User: A methionine sits amid the strands of this site on a DUF3168 domain-containing protein from Bacillota. What suits the surface around it?

Target: MEVALRNLIENNIPELENEIYPTNAPEGHTKPYLVYTRITTKKIKTLEGFTNKEYLSFMFSIMANKYKDMKSLTKKVEDLLISLPQKQLDGFYIEDMDINNVHEVYEHELKVNRGIIDFTIYFEEVE

Starting minibinder: MEEIFERTWEEFKQQYPNASDEALAFMRRQGRRLFNFLVEYGPDDVNFDNFGLETEQQRRQFYYLFQTMAMSLKEYRHRHQ

Predicted starting complex, target first:
Amino acid sequence: MEVALRNLIENNIPELENEIYPTNAPEGHTKPYLVYTRITTKKIKTLEGFTNKEYLSFMFSIMANKYKDMKSLTKKVEDLLISLPQKQLDGFYIEDMDINNVHEVYEHELKVNRGIIDFTIYFEEVE
Amino acid sequence: MEEIFERTWEEFKQQYPNASDEALAFMRRQGRRLFNFLVEYGPDDVNFDNFGLETEQQRRQFYYLFQTMAMSLKEYRHRHQ
């Protein structure tokens, strides 16, 4: 799922191409960039056993030097995520999506504007 | 490095202004334990099951602290090499 979401964002938001990282950006990264953390994973079980249906929760953080750029990129990422329900994304069928929270903060240590999207994605693997 | 914890905590309070005093006290305690772990061992070996997170809201709030602290500590260390 992470690879599929990374590809979706990079293919649709050129500013973030090759700037999507787990948790921390490496040395030599540029701005803007996106970091992600997986919060929760769950496989759905029925009386017949485990299914191919899952849900995952993520925290995406979009960092940009200018406040306006952070706002714009955060909105673009949110809109891509909201467009996913009832579509196929790579090897996954996306059943539903919940945006749990969106908020913004200036990070003093990083000296960057940070947009934060907390979401849950419900999906199943397809053949 | 203590300034990173305190700034992260003030940021947390600003992001969750409606949290009860009890919820804040819990999350500050677990956030402190997390911070101490990140300072000593880094982010890769954190076991999130060790922090008594019982609700999805607690998990989301804790991961906010985790992501913020991990990024801030990495930047701090880079600047003080």

Reply: Every structure and binding outcome here comes from a computational prediction, with no laboratory measurement behind it. Each design makes swaps in the binder and is compared with the template, the best design so far.

User: What does Y16I do?

Reply: Predicted affinity falls sharply. The binder's Y16, in a loop, has no lasting contact with the target, yet with isoleucine the binder cannot be placed reliably. The contacts don't explain this; the tyrosine may support the binder's own fold.

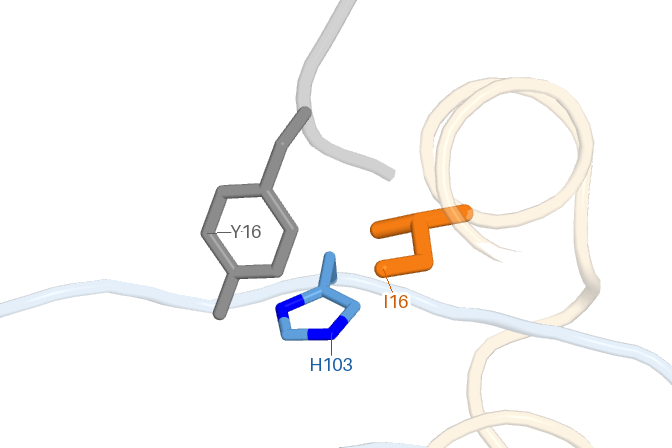
Y16I overlaid on the template's pose near target H103, with the old side chain gray, the new orange and target residues blue. The close-ups each come from a single predicted structure, whose polar contacts are dashed; the text follows the consensus of the predictions, so the two can differ.

User: And E75R, in helix 3?

Reply: It underperforms in silico. The glutamate only grazes target E109 and L110, and the arginine design has no dependable pose, leaving the cost of this charge reversal unexplained.

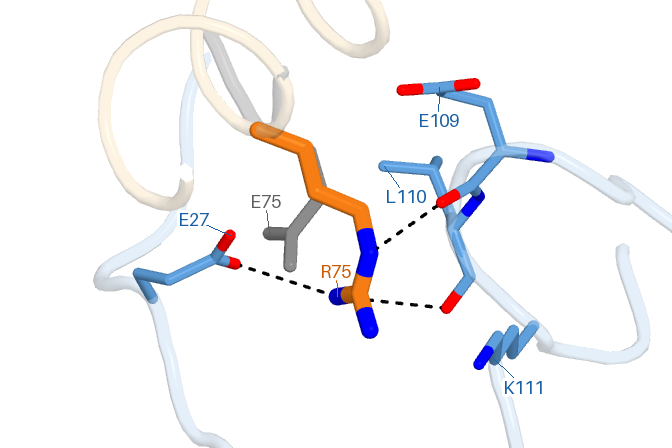
E75R beside target E27, E109, L110 and K111.

User: How does S72K fare?

Reply: It scores level with the template. The helix 3 serine rests against target E109, while lysine forms salt bridges with E107 and E109. Binder I4 loses E109 and binder E11 comes near that like charge, possibly cancelling the benefit. Serine stays.

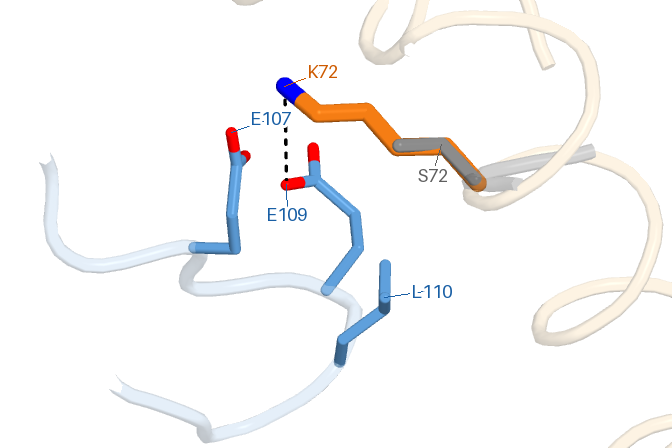
S72K with target E107, E109 and L110.

User: What about F66M with E75V?

Reply: Predicted affinity is lower. The pair removes an aromatic ring lying against target T23 and T37, along with the acid near E109. The new pose is uncertain, and neither swap can be blamed alone.

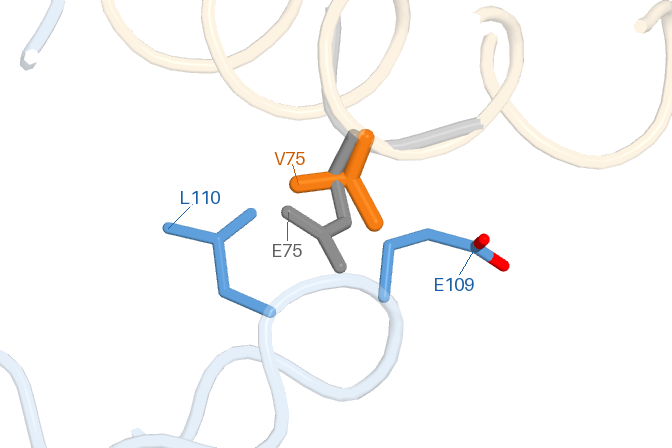
E75V near target E109 and L110.

User: And R7I with E75D?

Reply: This design is inferior by the score. In helix 1, R7 leans on target H108 and pairs with E109. Isoleucine cannot form that salt bridge, but without a reliable pose, the shorter acid at 75 is also a suspect.

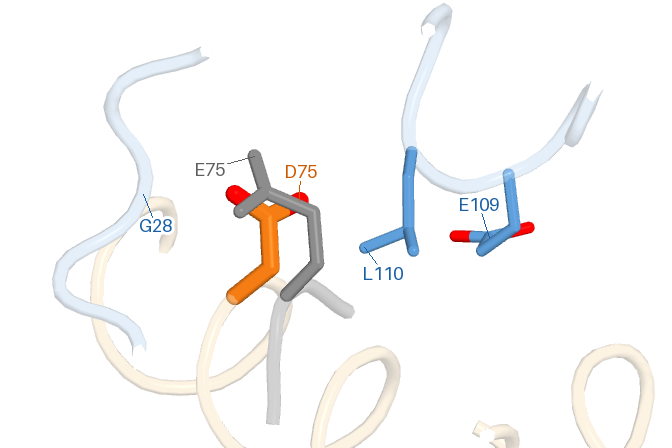
E75D near target G28, E109 and L110.

User: What happens with Y63A?

Reply: Predicted affinity rises sharply, and this becomes the template. The helix 3 tyrosine lies against target T37 and I39, whereas alanine meets I39 and M59, the site's methionine. Binder E56 and R59 now reach target T40, and binder R60 reaches I39. Removing the bulky ring probably lets the helix settle against the strands.

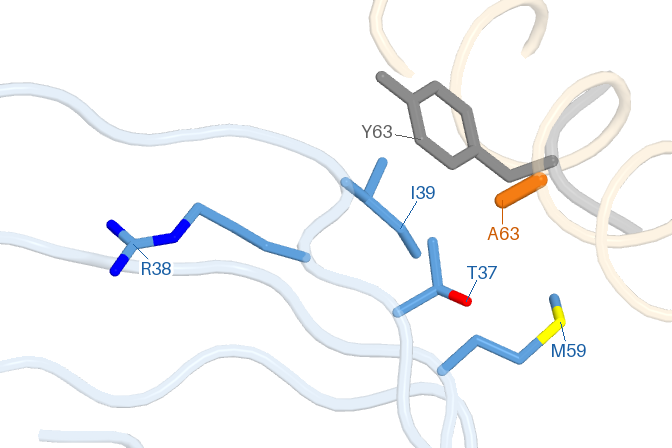
Y63A facing target T37, R38, I39 and M59.

User: How do R60Y and E75Q do together?

Reply: They score below the template. Tyrosine spreads over target I39, S57, M59 and D118 and adds hydrogen bonds, but gives up arginine's salt bridge to D118. Glutamine keeps target L110 and loses E109. The charge pair may matter more than broad contact, though the swaps aren't separated.

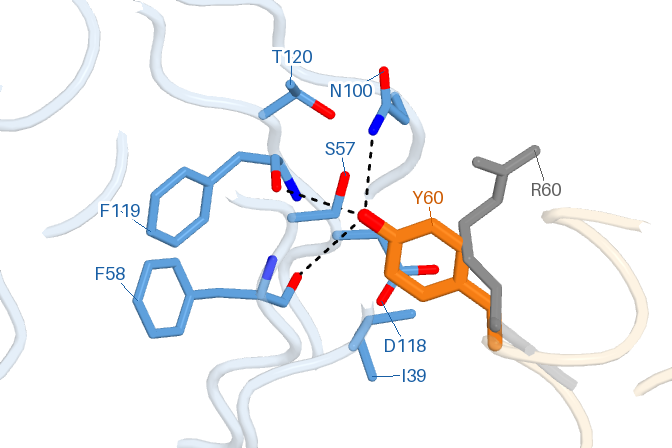
R60Y among target I39, S57, N100 and D118.

User: What does I4R do in helix 1?

Reply: It underperforms in silico. Isoleucine's nonpolar contact with target E109 becomes a salt bridge, while binder E11 slips off target V105 and binder M71 off N24. An exposed charge pair competes with water and may not repay those losses.

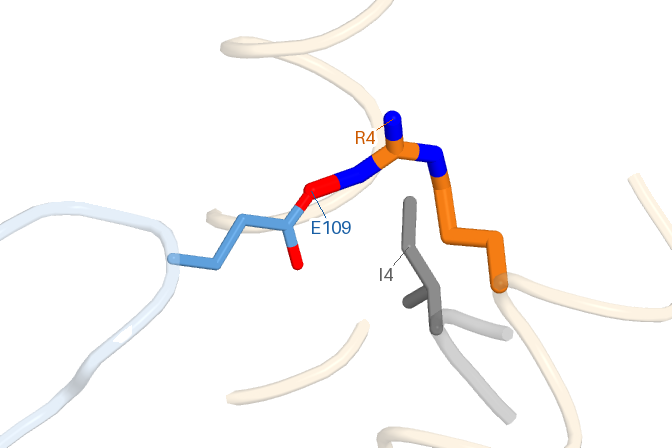
I4R beside target E109.

User: And Y64F with R79E?

Reply: Predicted affinity is about unchanged, so the template stays. Phenylalanine retains tyrosine's contacts with target M59, R114 and I116. Glutamate, late in helix 3, removes a like charge near target K111 but forfeits arginine's salt bridge and backbone hydrogen bond to E109. Opposing effects could be hidden here.

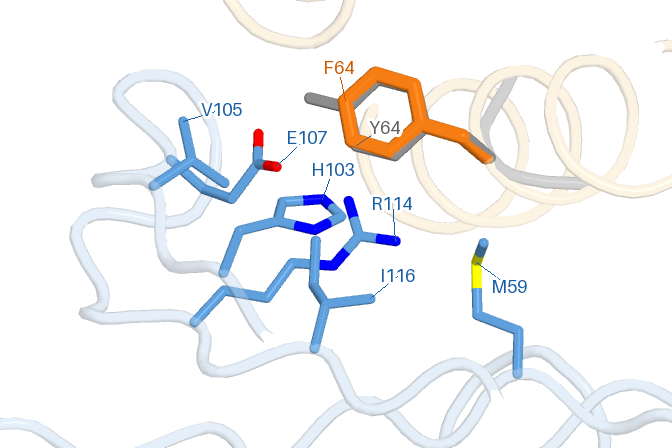
Y64F among target M59, H103, R114 and I116.

User: What about E56N with Q67H?

Reply: The design scores far below the template. Binder Q67 hydrogen-bonds to target T37, S61, R114 and the M59 backbone; histidine keeps the T37 and S61 bonds but loses the others. Asparagine drops E56's bonds to target T40 and S57. A rigid ring may fit this polar network poorly, but either swap could be responsible.

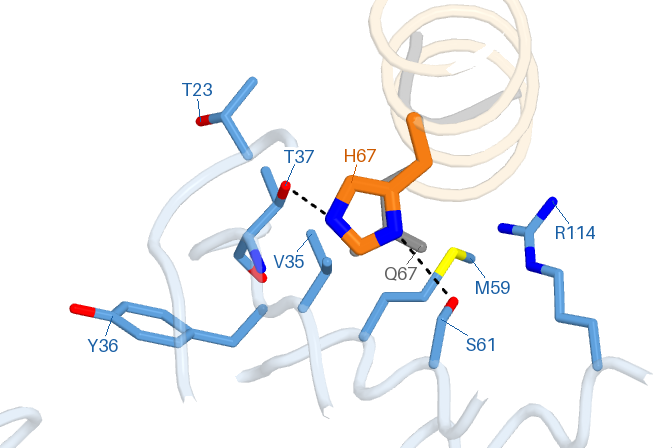
Q67H among target V35, T37, M59, S61 and R114.

User: How does Q15K compare?

Reply: Predicted affinity falls. This helix 1 position still touches target H103, but its hydrogen bond moves from H103 to N101. Binder E11 and M71 lose target V105 and N24 respectively, suggesting a less snug fit overall.

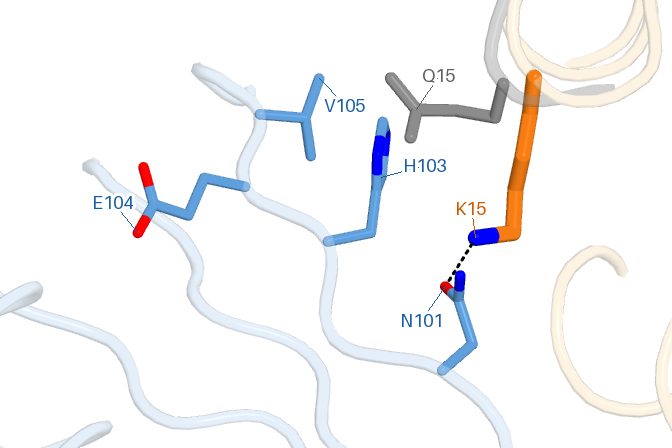
Q15K near target N101, H103, E104 and V105.

User: And R59Y with R79T?

Reply: It is inferior by the score. Tyrosine rests on target T40 without arginine's hydrogen bonds to T40 and the I39 backbone, while threonine loses hold of target E109. Either end of helix 3 may be loosened.

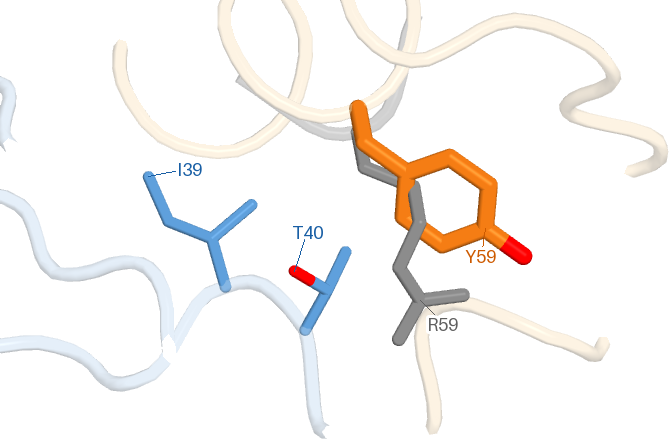
R59Y beside target I39 and T40.

User: What does Q15V do?

Reply: It ties with the template in silico and isn't kept. Valine touches target H103 without glutamine's hydrogen bond, which suggests that bond is dispensable.

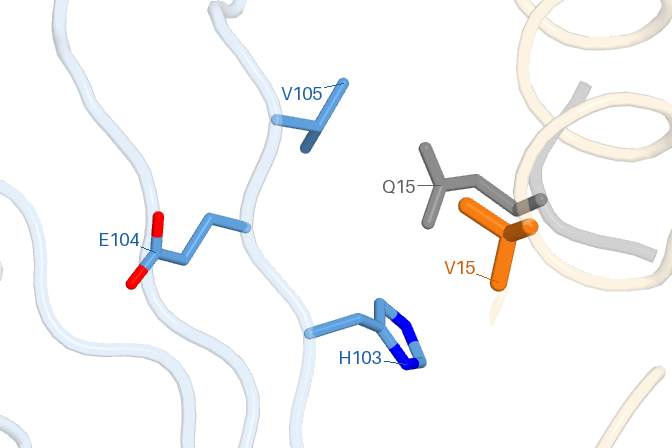
Q15V near target H103, E104 and V105.

User: And Q15I with A70S?

Reply: This design outperforms the template in silico and replaces it. Isoleucine trades the hydrogen bond for nonpolar contact with target H103. Serine, like alanine, only brushes target T23 and N24, though neighbouring binder M71 gains a backbone hydrogen bond to N24. Either swap could supply the gain.

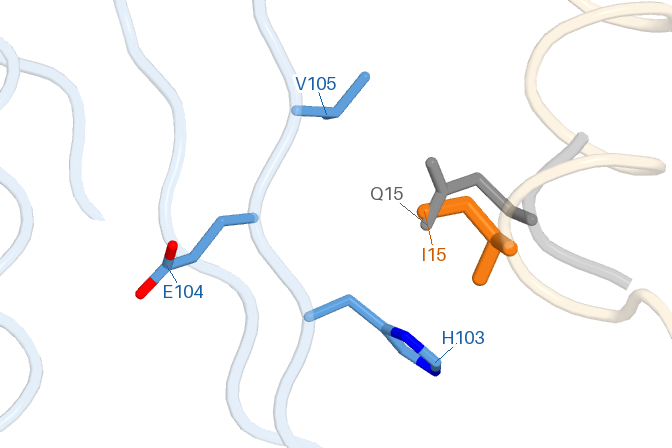
Q15I near target H103, E104 and V105.

User: What about S70L with E75R?

Reply: Predicted affinity is much lower. Leucine presses against target T23 and N24, and arginine reaches E27, L110 and the E109 backbone. Meanwhile binder I4 and E11 lose target E109 and V105 respectively. The larger side chains may shift the binder; E75R is already unfavourable alone, so leucine's share is unclear.

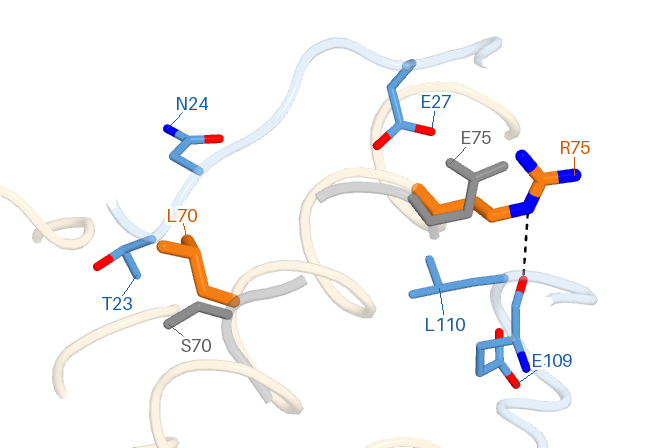
S70L and E75R with target T23, N24, E27, E109 and L110.

User: How does Y64F fare alone?

Reply: It scores above the template and is carried forward. Either ring contacts target M59, R114 and I116, so the contacts don't explain the gain. Shedding a hydroxyl may suit this largely nonpolar patch. R79E may mask that benefit in the earlier pairing, although the template also differs.

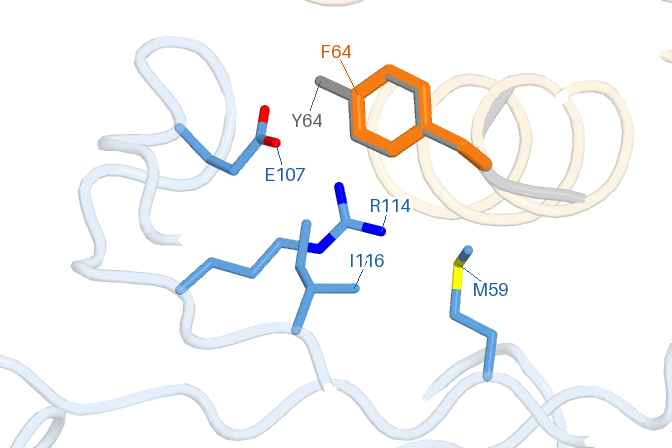
Y64F among target M59, E107, R114 and I116.

User: And I15Q with R79K?

Reply: Predicted affinity falls. Glutamine hydrogen-bonds to target H103 and the E104 backbone, where isoleucine simply leans on H103. Lysine keeps the bond to target E109's backbone but loses arginine's salt bridge. The added hydrogen bonds don't rescue the pair, and neither swap is isolated.

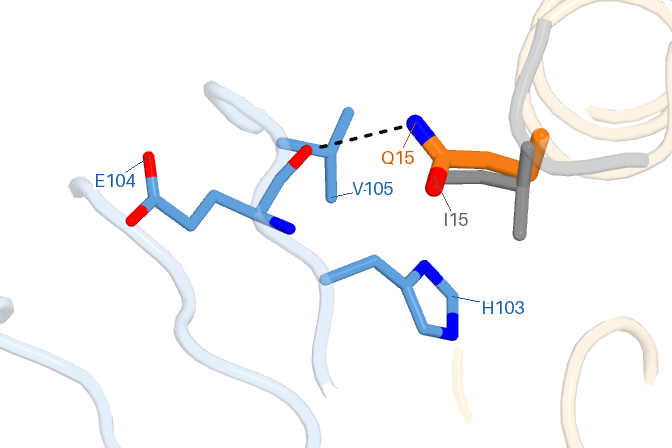
I15Q near target H103, E104 and V105.

User: What does F64L do?

Reply: Predicted affinity holds roughly steady, and phenylalanine stays. Leucine keeps target M59 but loses R114 and I116, while binder E11 gains a salt bridge to R114 that may compensate.

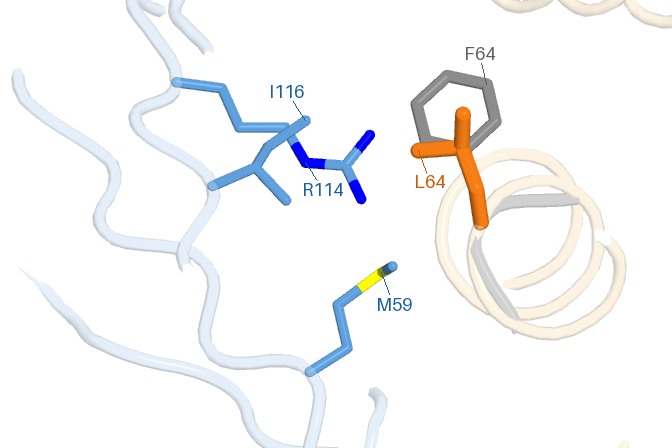
F64L beside target M59, R114 and I116.

User: Which design comes out best overall?

Reply: The one carrying Q15I, Y63A, Y64F and A70S. It is far superior to the start by the score, and its interface is predicted with confidence.

Final sequence: MEEIFERTWEEFKQIYPNASDEALAFMRRQGRRLFNFLVEYGPDDVNFDNFGLETEQQRRQFAFLFQTMSMSLKEYRHRHQ

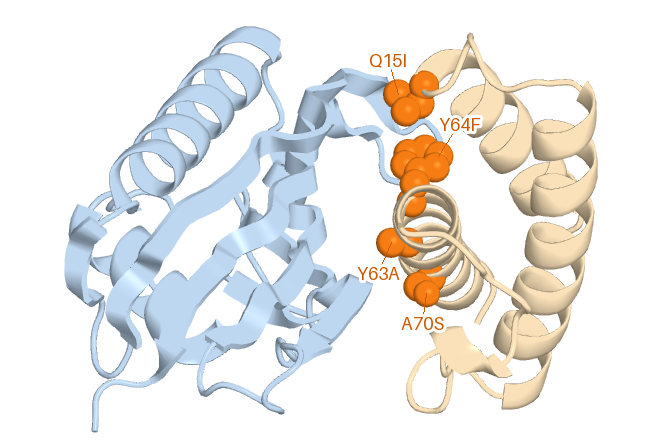
The final complex, with the target pale blue, the binder pale orange and side chains changed from the start as orange spheres.

User: So what does this target want from a binder?

Reply: The predictions favor a helix lying close along the strands, with a small side chain at binder position 63 against target I39 and a nonpolar one, phenylalanine or leucine, at 64 against target M59. At binder 15, beside target H103, valine is tolerated and isoleucine is favored in company with S70.

Around that core, they favor keeping binder Q67 for target T37, S61 and R114, binder E56 and R59 for target T40, binder R60 for target D118, and binder R7 and R79 for target E109. Evidence for these, and for binder F66, comes from paired swaps and is less certain.

They also favor leaving binder I4, Y16 and E75 in place, and avoiding tyrosine at 63 or new positive charges at 4, 15 and 75. An extra salt bridge or a broader contact does not by itself raise predicted affinity.